Designing a minibinder for a bacterial lipocalin-like protein

How does a small protein grip a surface where greasy side chains lie among charges and exposed backbone? Covering nonpolar groups releases water, but any polar group buried along the way needs a new partner. This site on a bacterial lipocalin-like domain-containing protein poses that problem to a 65-residue minibinder.

Target sequence: MKTFRNLIIAFCTYTLFSCNNATIEGSWVQTISGMPGMQQGFTLETDGSAFSIHMATLKYEKWRKEGNLLFLSGVSIGNHQNISFTDTLTIEKLTQDSLILKKGKLFLRYSKTSGIPGKETIPATLITPAKKLLSVKGELVIGHEVRSFTSEGDSCNYWIIDETGELIQRYDNITKGVKNGKTVHAELEVIDLGKSGEGFAADYAGVYQVIKIKKMTLPSRLP

Starting binder: MSPIEQAKESLKEYAREKDLELTVLLMEELSISVKFEDEDGKPLYVKVQYDEELGIYNVNAQRGA

Predicted starting complex, target first:
């Protein structure tokens, strides 16, 4: 009873589904005019999630499609603001390797990529920090398993993440490489990232991300 | 101050804080493109674009050769 008719029905079914070959899911990138080698875009996942590609201040989170409308939602984290947004775009063209979106009079042309390009993310401080920027003074200790800042303002102990790229080097220079975690006085600009539940930071009152070292000195010796 | 003028001021502040040379490559009503260089001449190219409809910035950055 497995007849030639069953194969024909299955073939017709394949033919009907073949009429819908282009899919919007995948990674889409565009070149940036006047900036050779610069790309940006997004990834659309089958579960409705979305991710940004080289867009440091626009963090896509989700997407959906309604007819020829594409809705991209996420959070903008620039210019001292966190802004939830939904961008609404018209799908003008969708092929297996090409996507053209319209927004007002603007046409946005994307190519499909098989892989996400390696991330070169901009530093968190490039566009003004979105959260509490603080000027703090206190005691800094860096050692093998210790990255601790004790704030004079609240006497709390904070875990330190170095965004400057030179915090440890300057600490080592001023302490002359003492490996047992010597205390220094520091004046820093930080972003308060709040309390962390993970890793060494979990034992601290919160996490400070250091974005500028204003001053670092050995404490005055008092007899 | 316009959104792009505000973005330019933020880029200048970043350059000052990181001791980088800032070169403005192009400035338009809704976008600005710059290059940051350190003492070693390792450029970082940045384009900032403002979306008037959403009221948000789009920032792209990439290292040069």
């Amino acid at each position: 009873m497995k007849t030639f008719r069953n194969l024909i029905i299955a073939f017709c079914t394949y033919t009907l589904f073949s009429c819908n070959n282009a899919t919007i899911e995948g990674s889409w990138v565009q070149t940036i005019s006047g900036m050779p080698g610069m790309q940006q875009g997004f990834t659309l996942e089958t579960d409705g999630s979305a991710f940004s590609i080289h867009m440091a201040t626009l963090k896509y989170e989700k997407w959906r499609k309604e007819g020829n409308l594409l809705f991209l939602s996420g959070v903008s984290i620039g210019n001292h603001q966190n802004i939830s947004f939904t961008d609404t775009l018209t799908i003008e063209k969708l092929t297996q390797d090409s996507l053209i979106l319209k927004k007002g009079k603007l046409f946005l042309r994307y190519s499909k990529t098989s892989g996400i390009p390696g991330k070169e993310t901009i530093p968190a401080t490039l566009i003004t920090p979105a959260k509490k920027l603080l000027s703090v003074k206190g005691e800094l200790v860096i050692g093998h398993e210790v990255r601790s800042f004790t704030s004079e303002g609240d006497s709390c102990n904070y875990w330190i993440i170095d965004e400057t790229g030179e915090l440890i080097q300057r600490y080592d220079n001023i302490t002359k490489g003492v490996k047992n975690g010597k205390t220094v006085h520091a004046e820093l600009e930080v972003i308060d990232l709040g309390k962390s539940g993970e890793g060494f930071a979990a034992d601290y009152a919160g996490v400070y991300q250091v974005i500028k070292i204003k001053k670092m000195t050995l404490p005055s010796r008092l007899p | 101050m316009s959104p792009i003028e505000q973005a330019k001021e933020s880029l200048k502040e970043y350059a000052r804080e990181k001791d980088l040379e800032l070169t403005v490559l192009l400035m338009e009503e809704l976008s600005i493109s710059v290059k940051f260089e350190d003492e070693d001449g390792k450029p970082l190219y940045v384009k900032v674009q403002y979306d008037e409809e959403l009221g948000i910035y789009n920032v792209n950055a990439q290292r040069g050769a």

Every structure and every verdict on binding here comes from computation, not measurement. Each variant is compared with the incumbent, the best design so far. Target residues are always labelled as such, and all others are the binder's.

1. Rate histidine in place of Lys47 with arginine in place of Leu54: helps, hurts, or neutral? Prediction: neutral. His47, on strand 3, keeps target Ile32 and adds target Met38. In the following loop, Arg54 forms a salt bridge with target Asp87 but nears the positive target Lys103, so attraction and repulsion may cancel. The pose shifts, and the starting design remains the incumbent.

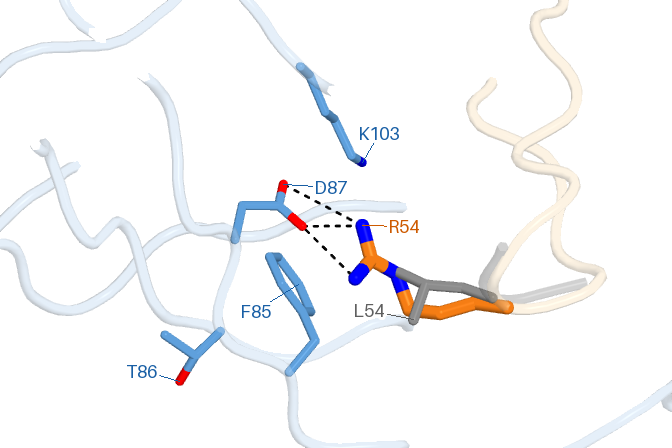
Arginine in place of Leu54 near target Phe85, Asp87 and Lys103, with the old binder overlaid on the new pose (old side chain gray, new orange, target blue). Only one of the repeated predictions is pictured each time, with dashes for its possible hydrogen bonds; the text follows the consensus of the predictions, so the two can differ.

2. Is aspartate in place of Leu54 with alanine in place of Asn58 an upgrade for binding? Prediction: no, a downgrade. No reliable pose emerges, so explanations are tentative. Aspartate could repel target Asp87, and alanine cannot reproduce the hydrogen bond from Asn58, on strand 4, to target Gln40.

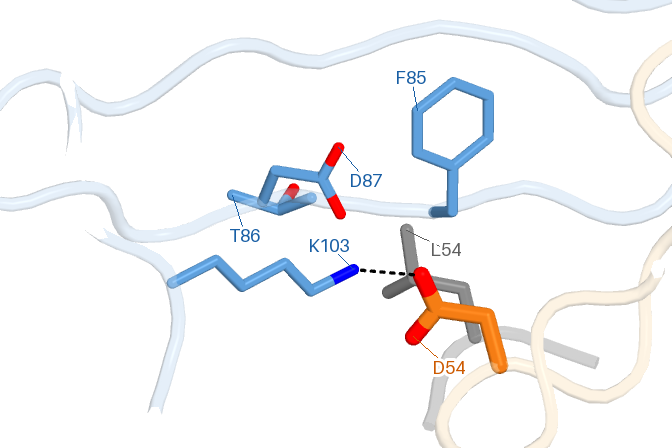
Aspartate in place of Leu54, with target Phe85, Asp87 and Lys103.

3. True or false: isoleucine in place of Leu30 with phenylalanine in place of Lys47 would favor binding. Prediction: true. Phe47 lies against target Gln40 as well as target Ile32, plausibly covering this uncharged patch better than lysine. Loop residue 30 now grazes target Leu106, and the pose shifts, bringing helix residue Ser10 onto target Pro129. Both substitutions carry forward, their contributions unseparated.

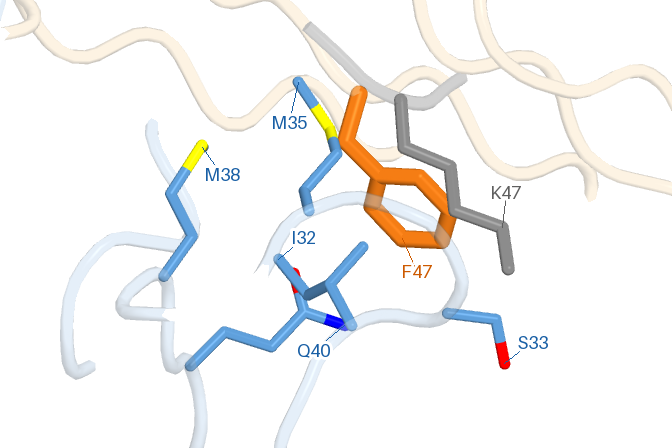
Phenylalanine in place of Lys47, with target Ile32, Met38 and Gln40.

4. Does glycine in place of Phe47 with histidine in place of Asn60 help, hurt, or do neither? Prediction: it hurts badly. The complex cannot be modelled reliably. Glycine removes the ring covering target Ile32, while histidine may not fit where Asn60, on strand 4, hydrogen-bonds to the backbone of target Gln39 and His54.

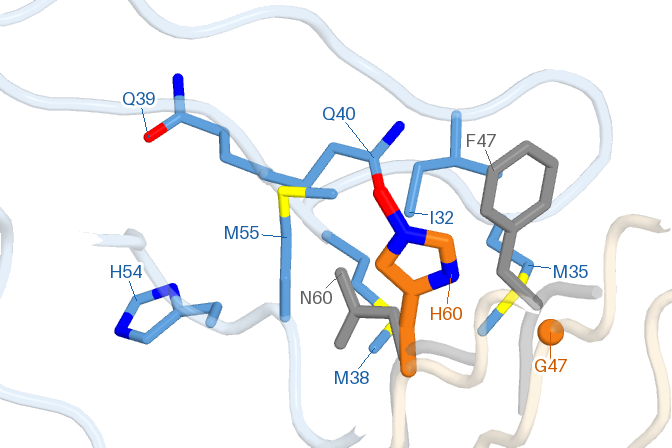
Histidine in place of Asn60 and glycine in place of Phe47, with target Ile32, Gln39 and His54.

5. Is alanine in place of Val59 with glutamate in place of Ala61 an upgrade? Prediction: no, a step down. Ala59 preserves strand 4's backbone hydrogen bonds to target Ala56 and Thr57 but loses valine's packing against target Thr57 and Ile127. Glu61 only brushes target Thr121. Lost packing, the added charge, or both may be responsible.

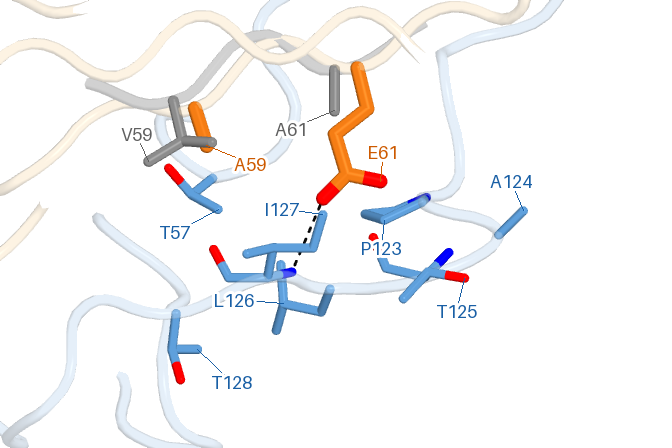
Alanine in place of Val59 and glutamate in place of Ala61, with target Thr57, Ala124 and Ile127.

6. True or false: glutamine in place of Asn58 with phenylalanine in place of Gln62 would favor binding. Prediction: false; it strongly disfavors binding. Gln58 loses the hydrogen bond to target Gln40 and contact with target Met55, suggesting that the amide's reach matters. Farther along the strand, Phe62 keeps target Met38 and His54 and adds target Ile32, though its bulk could also carry a cost.

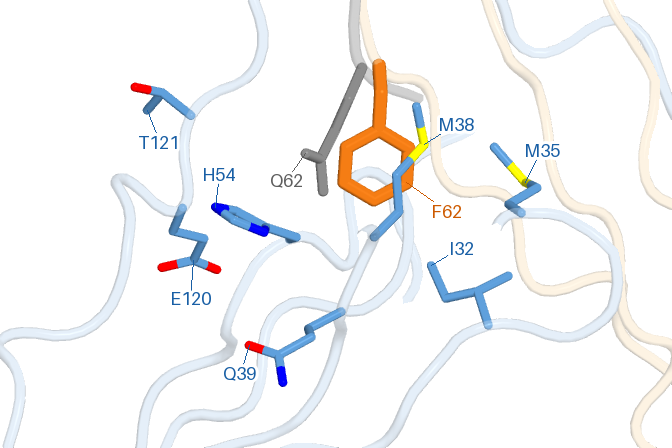
Phenylalanine in place of Gln62, with target Ile32, Met38 and His54.

7. Rate tryptophan in place of Leu25 with glutamine in place of Phe47: helps, hurts, or neutral? Prediction: hurts. Trp25, on strand 1, rests more fully on target Met35. Gln47 reaches that methionine too and hydrogen-bonds to the backbone of target Ser33, but leaves target Ile32 and Gln40. The new contacts apparently fail to replace the lost aromatic packing.

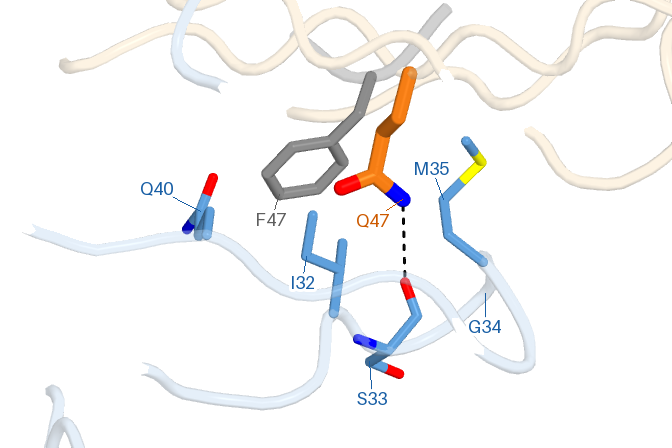
Glutamine in place of Phe47, with target Ile32, Ser33 and Met35.

8. Is histidine in place of Asn60 with leucine in place of Arg63 an upgrade? Prediction: no, a large downgrade. There is no dependable pose to inspect. In the incumbent, Arg63 merely skims target Ile122, whereas Asn60 hydrogen-bonds to target backbone. Two steep declines now share His60, casting suspicion on it without isolating it.

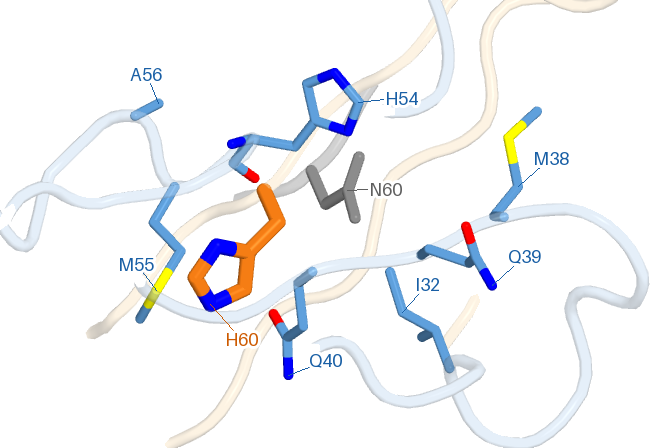
Histidine in place of Asn60, with target Ile32, Gln39 and His54.

9. True or false: glutamate in place of both Gln6 and Met27 would favor binding. Prediction: true. Helix residue 6 trades a glancing contact with target Lys131 for one with target Pro129, and strand 1 residue 27 has no stable target partner before or after. Elsewhere, Val59 gains target Ala124 and Asn60 gains target Met38. The substituted residues' own contacts do not explain the improvement, but both glutamates carry forward.

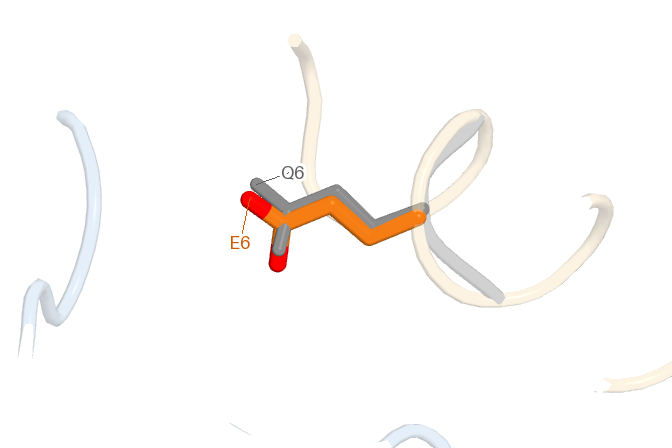
Glutamate in place of Gln6, with the old binder overlaid on the new pose and no target residue near enough to draw.

10. Does serine in place of Asp51 with phenylalanine in place of Arg63 help, hurt, or do neither? Prediction: neither. On strand 3, Ser51 exchanges a salt bridge to target Lys103 for a hydrogen bond, while removing a negative charge near target Asp87. Phe63 adds a backbone hydrogen bond with target Glu120 and packing on target Thr121 and Ile122. Extra contacts need not mean progress, and the incumbent stays.

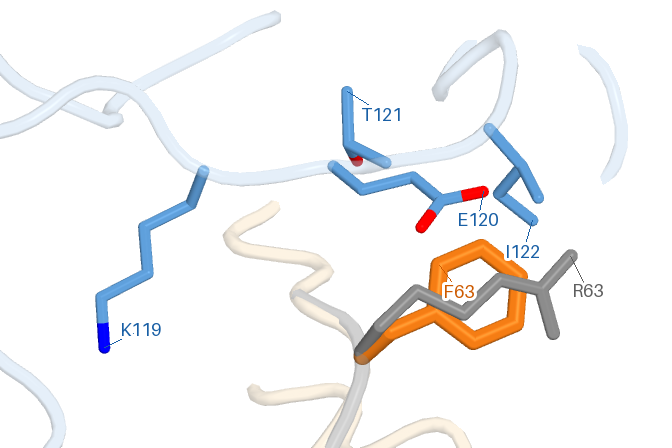
Phenylalanine in place of Arg63, with target Glu120, Thr121 and Ile122.

11. Is histidine in place of Tyr45 with methionine in place of Leu54 an upgrade? Prediction: no, a sideways move. His45, on strand 3, still meets target Met35 and Met38, and Met54 still meets target Phe85 and Asp87. Similar side chains seem to do similar jobs here, and neither is adopted.

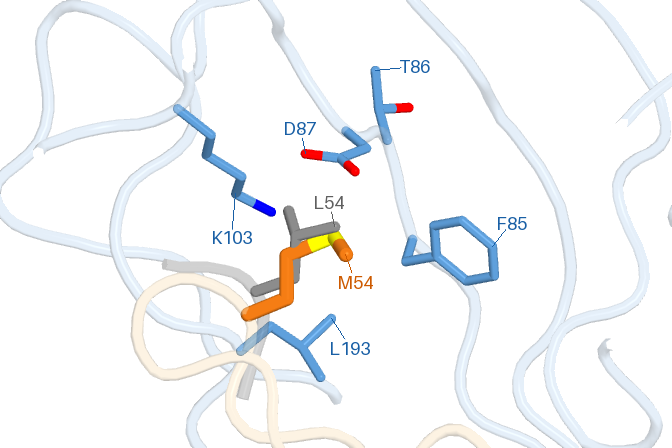
Methionine in place of Leu54, with target Phe85 and Asp87.

12. True or false: tyrosine in place of Leu11 with glutamine in place of Leu54 would favor binding. Prediction: false; it sharply disfavors binding. On the helix, Tyr11 turns a faint contact with target Ile127 into packing and a hydrogen bond. However, Gln54 loses contact with target Asp87, and Asn58 loses its bond to target Gln40. Either the larger ring or the more polar loop could be disturbing strand 4.

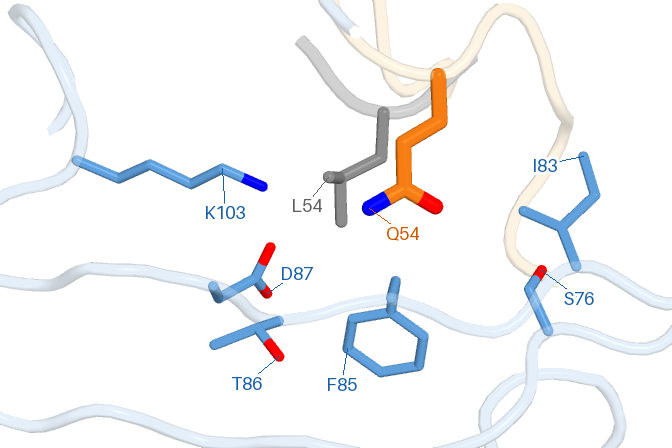
Glutamine in place of Leu54, with target Phe85 and Asp87.

13. Rate proline in place of Glu6 with tyrosine in place of Leu54: helps, hurts, or neutral? Prediction: hurts. Tyr54 leaves target Asp87 and hydrogen-bonds to the backbone of target Thr86, while neighboring Glu53 comes off target Lys103. Pro6 loses the light touch on target Pro129 and, lacking a backbone NH, may unsettle the helix.

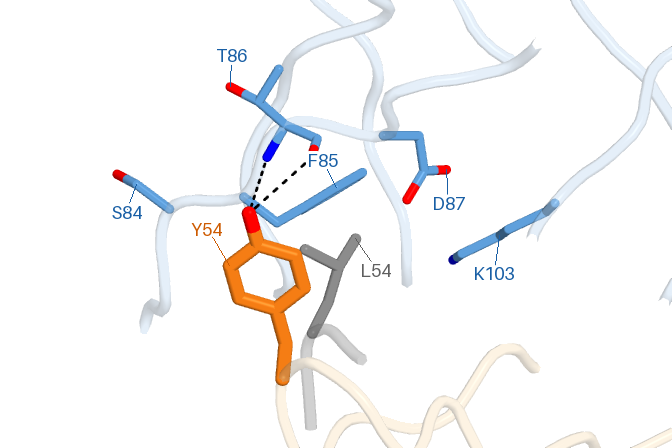
Tyrosine in place of Leu54, with target Phe85, Thr86 and Asp87.

14. Is aspartate in place of Glu28 with lysine in place of Leu54 an upgrade? Prediction: no, a steep downgrade. Loop residue 28 has no lasting target contact in either form. Lys54 pairs with target Asp87 but approaches target Lys103, and Tyr14, Glu53 and Tyr57 each lose a contact. Arginine has the same charged neighbors in the neutral first variant, so repulsion alone is an incomplete explanation.

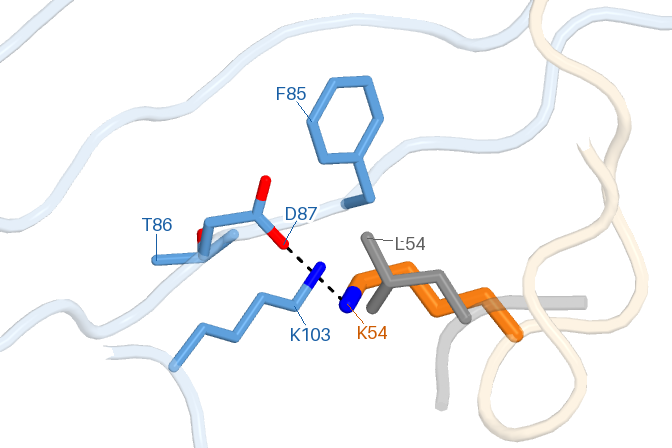
Lysine in place of Leu54, with target Phe85, Asp87 and Lys103.

15. True or false: tyrosine in place of Glu53 with leucine in place of Ile56 would favor binding. Prediction: true. In the loop, Tyr53 removes a negative charge near target Asp87, extends packing from target Lys103 to target Gly104 and Leu106, and hydrogen-bonds to the backbone of target Lys105. Leu56, on strand 4, keeps target Leu58, Ser76 and Phe85 and adds target Ile83. Less repulsion and fuller packing may both contribute, and both substitutions carry forward.

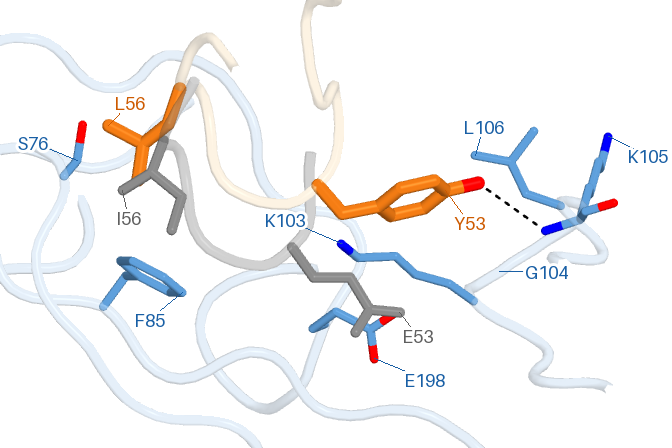
Leucine in place of Ile56 and tyrosine in place of Glu53, with target Phe85, Lys103, Lys105 and Leu106.

16. Does asparagine in place of Leu54 with isoleucine in place of Asn58 help, hurt, or do neither? Prediction: it hurts greatly. Asn54 replaces packing on target Asp87 with a hydrogen bond. Ile58 retains target Met55 and Leu58 but cannot bond to target Gln40, possibly leaving that amide unsatisfied. Leu56 also slips off target Leu58.

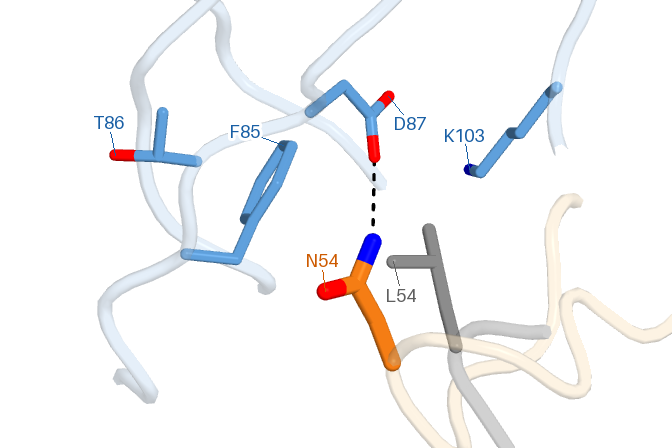
Asparagine in place of Leu54, with target Phe85 and Asp87.

17. Is tryptophan in place of Tyr14 with asparagine in place of Ser33 an upgrade? Prediction: no, a sideways move. On the helix, Trp14 spans target Leu126 as well as target Ile127. Asn33, on strand 2, keeps target Met35 and adds a hydrogen bond to the backbone of target Ser33. That bond may simply replace one to water, and the incumbent stands.

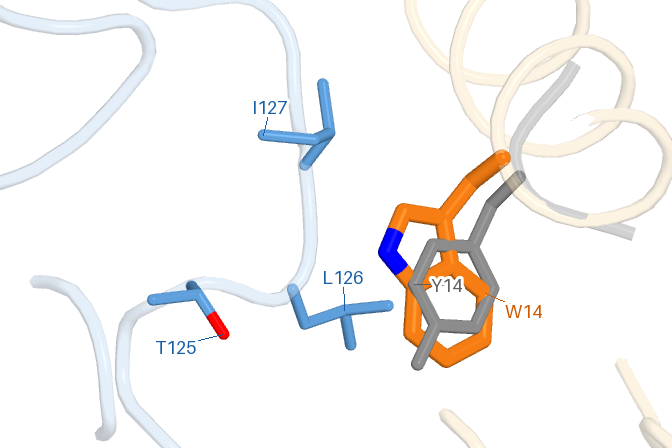
Tryptophan in place of Tyr14, with target Leu126 and Ile127.

18. True or false: isoleucine in place of both Leu11 and Tyr14 would favor binding. Prediction: false; binding is essentially unaffected. Ile11 loosens its contact with target Ile127, while Ile14 leans on that residue as tyrosine does. Position 14 appears not to need an aromatic ring. Neither substitution is kept.

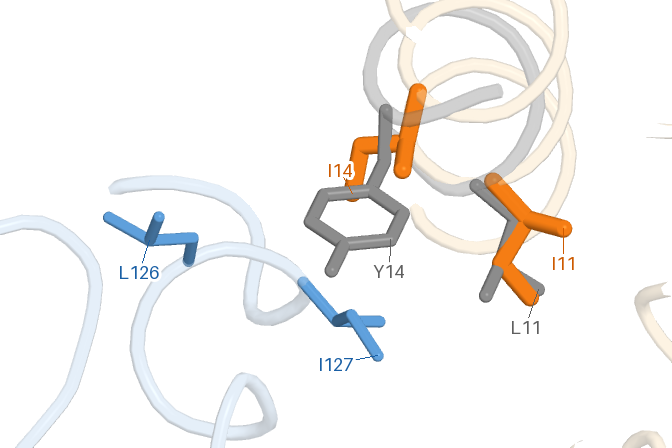
Isoleucine in place of both Tyr14 and Leu11, with target Leu126 and Ile127.

The best design overall is variant 15, which carries Glu6, Glu27, Ile30, Phe47, Tyr53 and Leu56. It is predicted to bind far better than the start, with a confidently modelled interface.

Final binder: MSPIEEAKESLKEYAREKDLELTVLLEEEISISVKFEDEDGKPLYVFVQYDEYLGLYNVNAQRGA

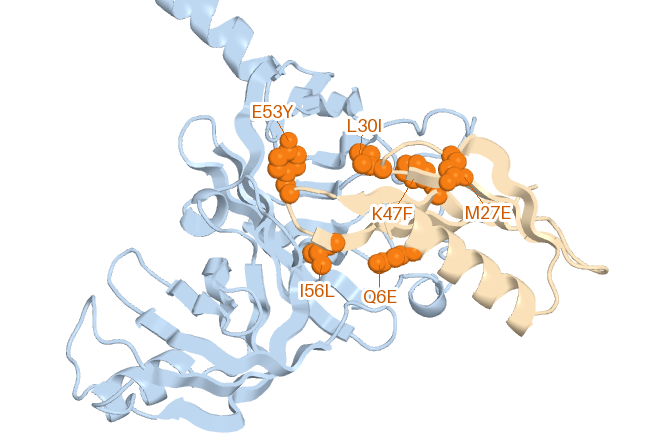
The final complex, with the target pale blue, the binder pale orange and side chains that differ from the start as orange spheres.

The predictions favor a binder whose strand 4 hydrogen-bonds through its backbone to target Ala56 and Thr57. Along that strand, they favor leucine at 56 against target Ile83 and Phe85, valine at 59 for packing, and short amides at 58 and 60, bonding to target Gln40 and the backbone of target Gln39 respectively. Beside it, they favor phenylalanine at 47 over target Ile32, tyrosine at 53 along target Lys103 to Leu106, and leucine or methionine at 54. Helix position 14 accepts several hydrophobic shapes against target Ile127.

Because substitutions come in pairs, each preference is an inference. The predictions argue against replacing Asn58 or Asn60, shrinking Val59, or exchanging Phe47 for glycine or glutamine. They also discourage polar or charged residues at 54, where only the arginine variant holds level, even when those residues offer a new hydrogen bond or salt bridge.